A phenylalanine on a helix sits amid the site that this nanobody was designed to cover on a CoA transferase from Actinomycetes. The structures and binding outcomes described here all came from prediction, and none was measured.

Target: MNAVSPQSTAPLHGLTVIDLSLTTPGAYASVFLADAGADVIMIEPPTGNPMRKVTGWPALARGKKSVTLDLRRDTGLARLHDLLRDADVLITTSRPAVLERMGLTPGQLAELNPRLVSASITGWGTT

Starting nanobody: QVQLQESGGGLVQAGGSLRLSCAASGITSDLYLWAWYRQTPGKQRERIAIIISIGIINYVDSVKGRFTISRDDAKNTMYLQMNSLIPEDTAVYYCNLYTKEGSESSNFWGRGTQVTVSS

That residue, target Phe32, was initially surrounded by binder Leu31 and Leu33 from CDR1 and Tyr98 and Lys100 from CDR3, numbering sequentially along each chain. In CDR2, Ile52, Ile54 and Ile56 covered a hydrophobic patch extending onto the target's strands. Each step mutated the best design so far, and only improvements were carried forward.

The first step, I57P+Y98F, decreased predicted affinity. Binder Phe98 kept the tyrosine's packing but, lacking a hydroxyl, lost the hydrogen bond to the backbone of target Asp35. Position 57 only grazed target Val117 either way, though proline may have strained CDR2.

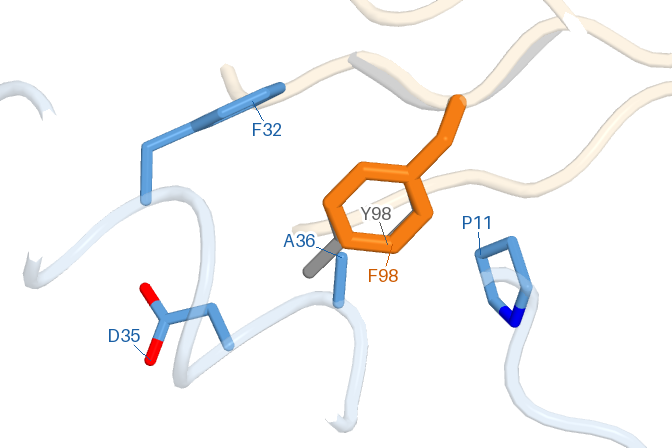
Y98F, with the old side chain gray, the new one orange, and target Pro11, Phe32, Asp35 and Ala36 blue. Each close-up shows one of several predicted models, with close polar atoms joined by dashes; the description keeps to bonds found in a majority of the models.

I56Y+Y98K scored about level with the start. The larger Tyr56 kept target Val89 and exchanged Ala119 for Leu15 and Val117, while Lys98 still lay against target Pro11 and Phe32 but gave up Ala36 and the Asp35 hydrogen bond. The nanobody shifted, perhaps balancing gains against losses.

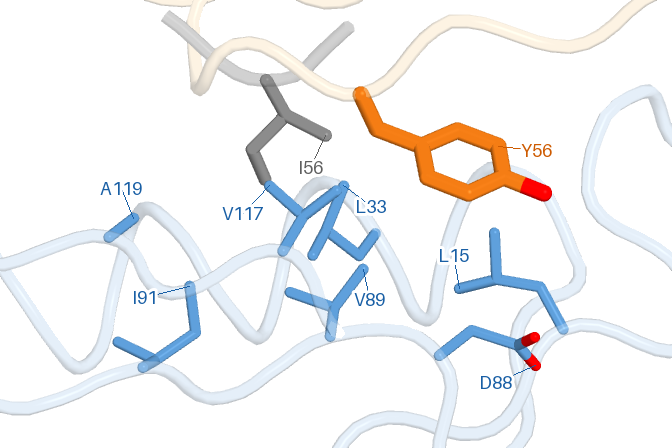
I56Y among target Leu15, Val89, Val117 and Ala119.

L33F+I56E underperformed in silico. Binder Phe33 additionally reached target Ala36 as the pose moved, but Glu56 found no lasting partner where isoleucine had covered target Val89 and Ala119. A charged carboxylate was probably a poor match for those greasy strands.

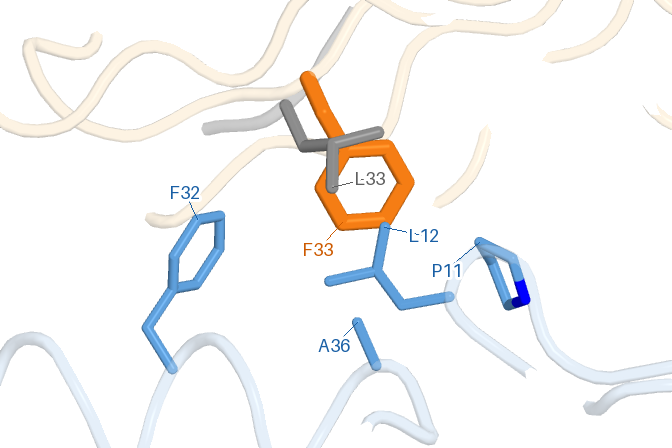
L33F beside target Pro11, Leu12, Phe32 and Ala36.

L31V+Y32L was strongly disfavored by the calculation. Binder Leu31 had rested on target Tyr28 and Phe32, while binder Tyr32 hardly met the target. The variant could not be placed reliably, so there were no new contacts to explain the drop.

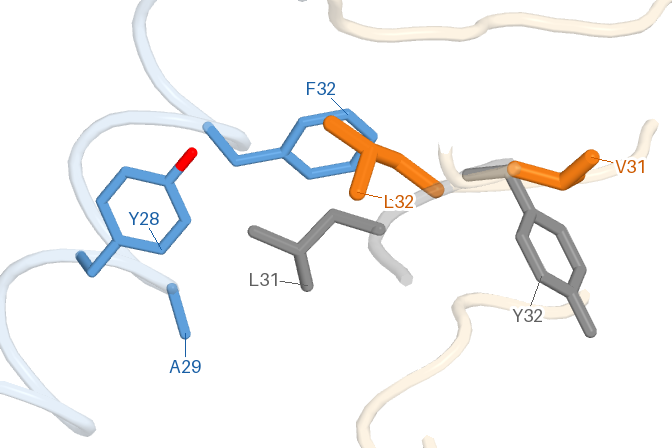
L31V+Y32L laid onto the earlier pose, near target Tyr28, Ala29 and Phe32.

Y32I+I52L scored far below the start, also without a trustworthy pose. Binder Ile52 had nestled against target Leu12 and Leu33, where leucine's different branching may have fitted poorly. Alternatively, the ring at binder position 32, removed in both this step and the previous one, may have supported CDR1.

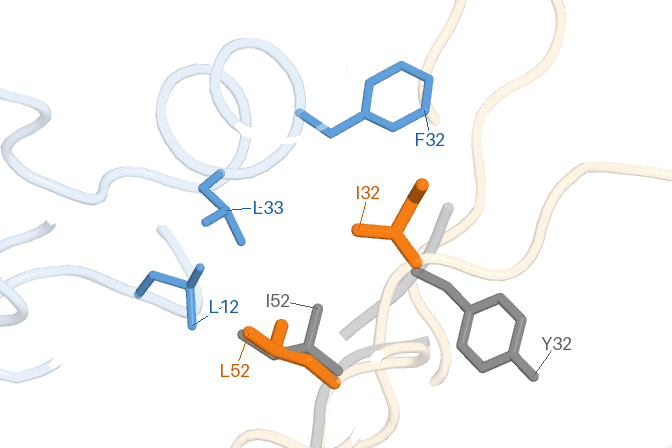
Y32I+I52L with target Leu12, Phe32 and Leu33.

L31M+S105N increased predicted affinity and became the best design so far. The flexible Met31 stayed on target Phe32 and traded Tyr28 for Ala29. Where serine had made no steady contact, Asn105 leaned on target Phe32 and hydrogen-bonded to Asp35. Binder Lys100 lost its Phe32 contact and Asp35 salt bridge, but also escaped the like charge of target Arg62. Either mutation could have supplied the gain.

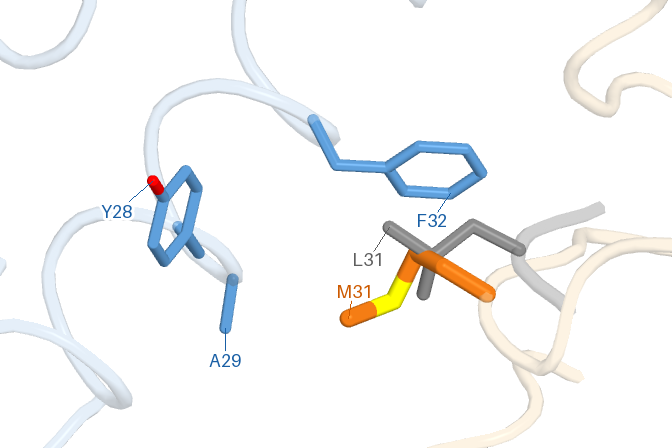
L31M against target Tyr28, Ala29 and Phe32.

Adding I50F+N58L gave a design predicted to bind more tightly, and it was kept. Both original side chains had only brushed the target. Now Phe50 pressed on target Leu12 and Leu15, and Leu58 on Leu15 and Val117. Burying more hydrophobic surface plausibly outweighed two losses: binder Arg47's hydrogen bond to the target's His13 backbone and binder Ile52's contact with Leu12.

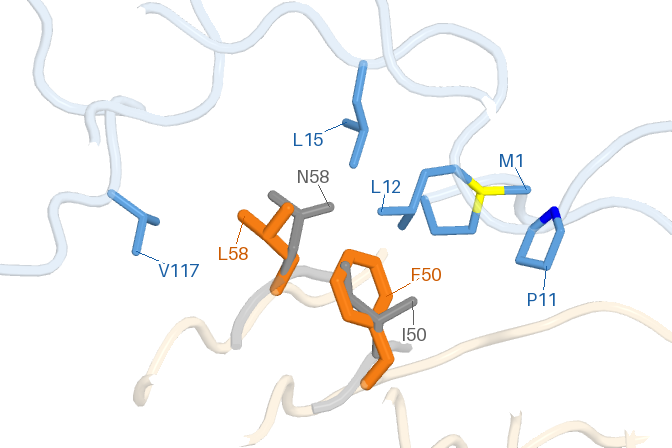
I50F+N58L near target Leu12, Leu15 and Val117.

F50L+T99V outperformed that design in silico and replaced it. The smaller Leu50 held target Leu12 but left Leu15 to binder Arg47, and both contacts lost in the previous step returned, suggesting that the ring had crowded its neighbors. Val99 only skimmed target Phe32, though it may have helped indirectly.

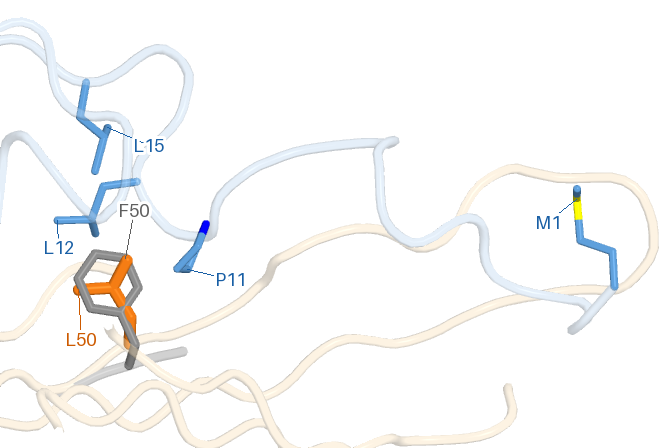
F50L with target Met1, Pro11, Leu12 and Leu15.

Y32D+I54Y left predicted affinity essentially unchanged. Tyr54 met target Ala29 and Ile121, just as isoleucine had. Elsewhere the binder gained packing on target Pro6 and lost some on Ala29 and Phe32. That aspartate was tolerated at binder position 32 argued against a strict need for a ring there.

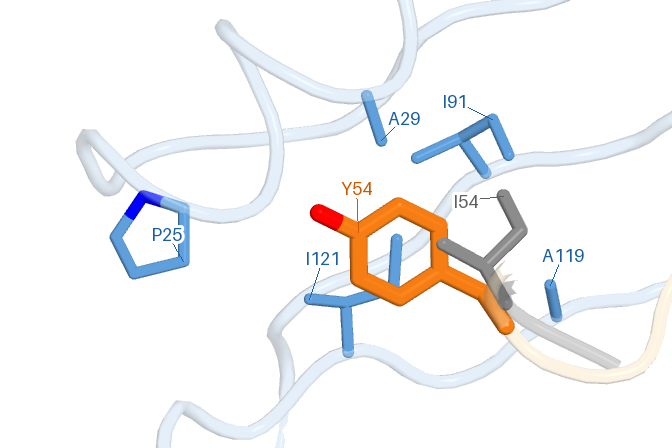
I54Y beside target Ala29, Ala119 and Ile121.

M31I+I56V was predicted to bind more weakly. Binder Met31 by now spanned target Tyr28, Ala29 and Phe32, whereas isoleucine reached only Phe32. Val56 kept target Val89 and swapped Ala119 for Val117. Thinner coverage of the helix was a plausible cause, although neither mutation was tested alone.

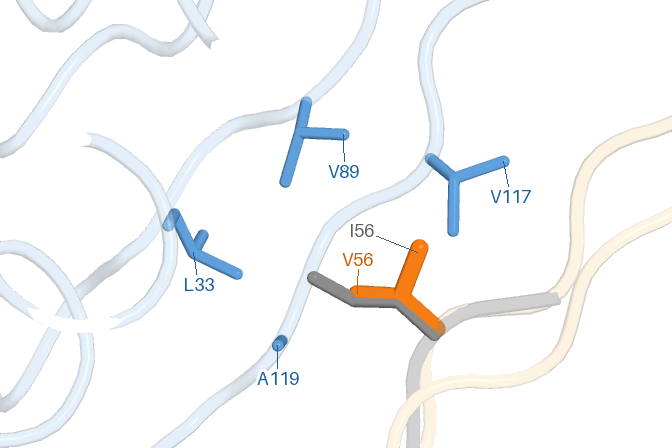
I56V among target Leu33, Val89, Val117 and Ala119.

M31L+Y98F roughly matched the best design so far. Leu31 touched target Tyr28 and Phe32, with Trp124 replacing Ala29. Phe98 preserved the ring's packing without the bond to target Asp35, which suggested that the hydroxyl was dispensable.

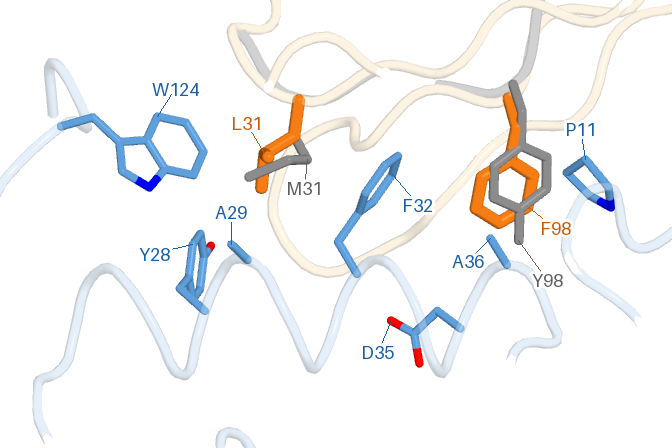
M31L+Y98F with target Tyr28, Phe32, Asp35 and Trp124.

With M31F+N105F, predicted affinity decreased sharply. Binder Phe31 kept only target Phe32, and Phe105 set a nonpolar ring against target Asp35, where asparagine had offered a hydrogen bond. Binder Leu33 also came off Phe32. The added bulk may have disrupted the fit around the helix, despite a restored salt bridge from binder Lys100 to Asp35.

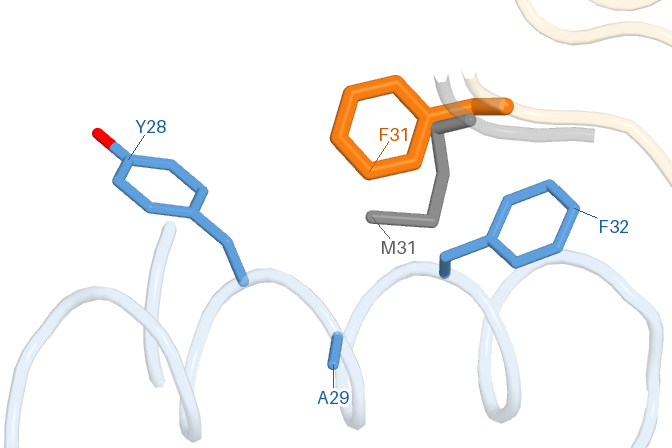
M31F near target Tyr28, Ala29 and Phe32.

I54V+Y98F was neither favored nor disfavored by the calculation. The shorter Val54 let go of target Ala29 but retained Ile121, and Phe98 again packed without its hydrogen bond. In hindsight, the proline looked the likelier culprit in the first step.

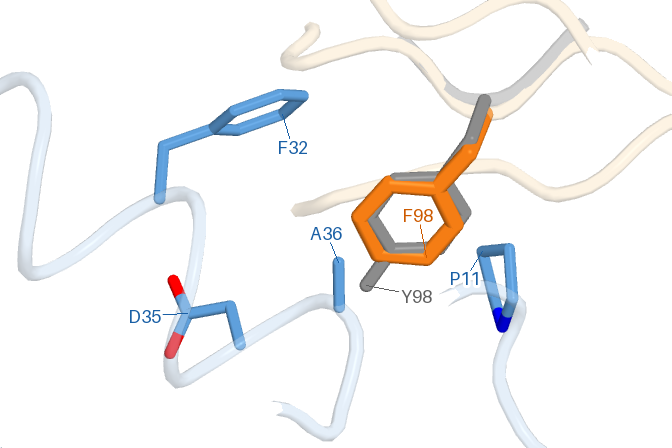
Y98F against target Pro11, Phe32, Asp35 and Ala36.

I52Y+K100Q scored far below the best design so far. Tyr52 kept target Leu33 but left Leu12 for Phe32 and a hydrogen bond to the Ala29 backbone. Gln100 removed the repulsion with target Arg62 but lost lysine's contact with Tyr28. Binder Met31, Leu33 and Arg47 all shed contacts, so the tyrosine may have been too large for its niche.

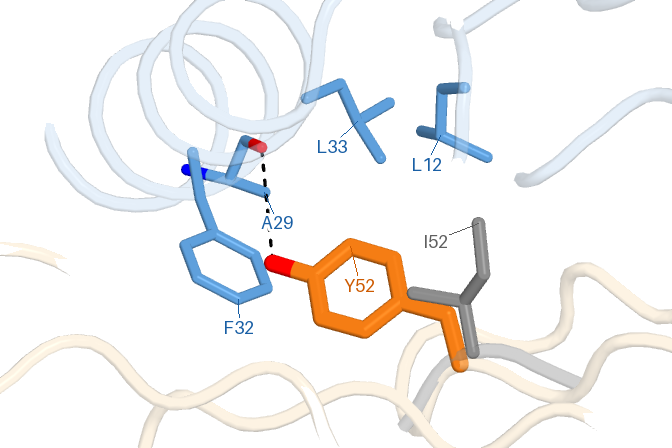
I52Y among target Leu12, Ala29, Phe32 and Leu33.

Y32W+L33I increased predicted affinity and was adopted. Binder Trp32 remained at the fringe of target Phe32, and Ile33 met the same target Pro11, Leu12 and Phe32 as leucine had. Apart from binder Ile54 gaining target Ala119, the contacts offered little explanation.

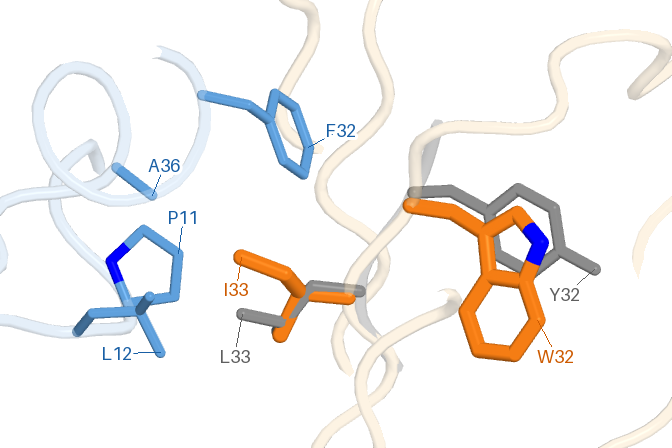
Y32W+L33I beside target Pro11, Leu12, Phe32 and Ala36.

That design, carrying L31M+Y32W+L33I+I50L+N58L+T99V+S105N, was the best overall. It scored far above the start, with a confidently predicted interface.

Final nanobody: QVQLQESGGGLVQAGGSLRLSCAASGITSDMWIWAWYRQTPGKQRERIALIISIGIILYVDSVKGRFTISRDDAKNTMYLQMNSLIPEDTAVYYCNLYVKEGSENSNFWGRGTQVTVSS

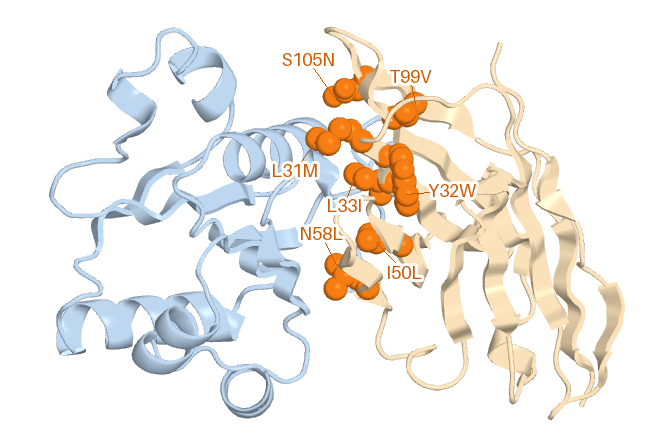
The final complex, with the target pale blue, the binder pale orange and the mutated side chains as orange spheres.

For this target, the predictions favored a largely hydrophobic binder that enclosed target Phe32 using positions 31, 33, 98, 100 and 105. That meant methionine or leucine at 31, an aliphatic residue at 33, tyrosine or phenylalanine at 98, and asparagine at 105, although its hydrogen bond was absent from the final model. Medium-sized aliphatic side chains at binder positions 50, 52, 56 and 58 covered target Leu12 and the strands, position 54 tolerated several sizes, and binder Arg47 bonded to the backbone of target Pro11 and His13.

The calculations disfavored designs with glutamate at 56, proline at 57, valine or isoleucine at 31, a replacement for Ile52, or new rings at 31, 33 or 105. Because every mutation came with a partner, these cautions apply most firmly to the pairs that were tried.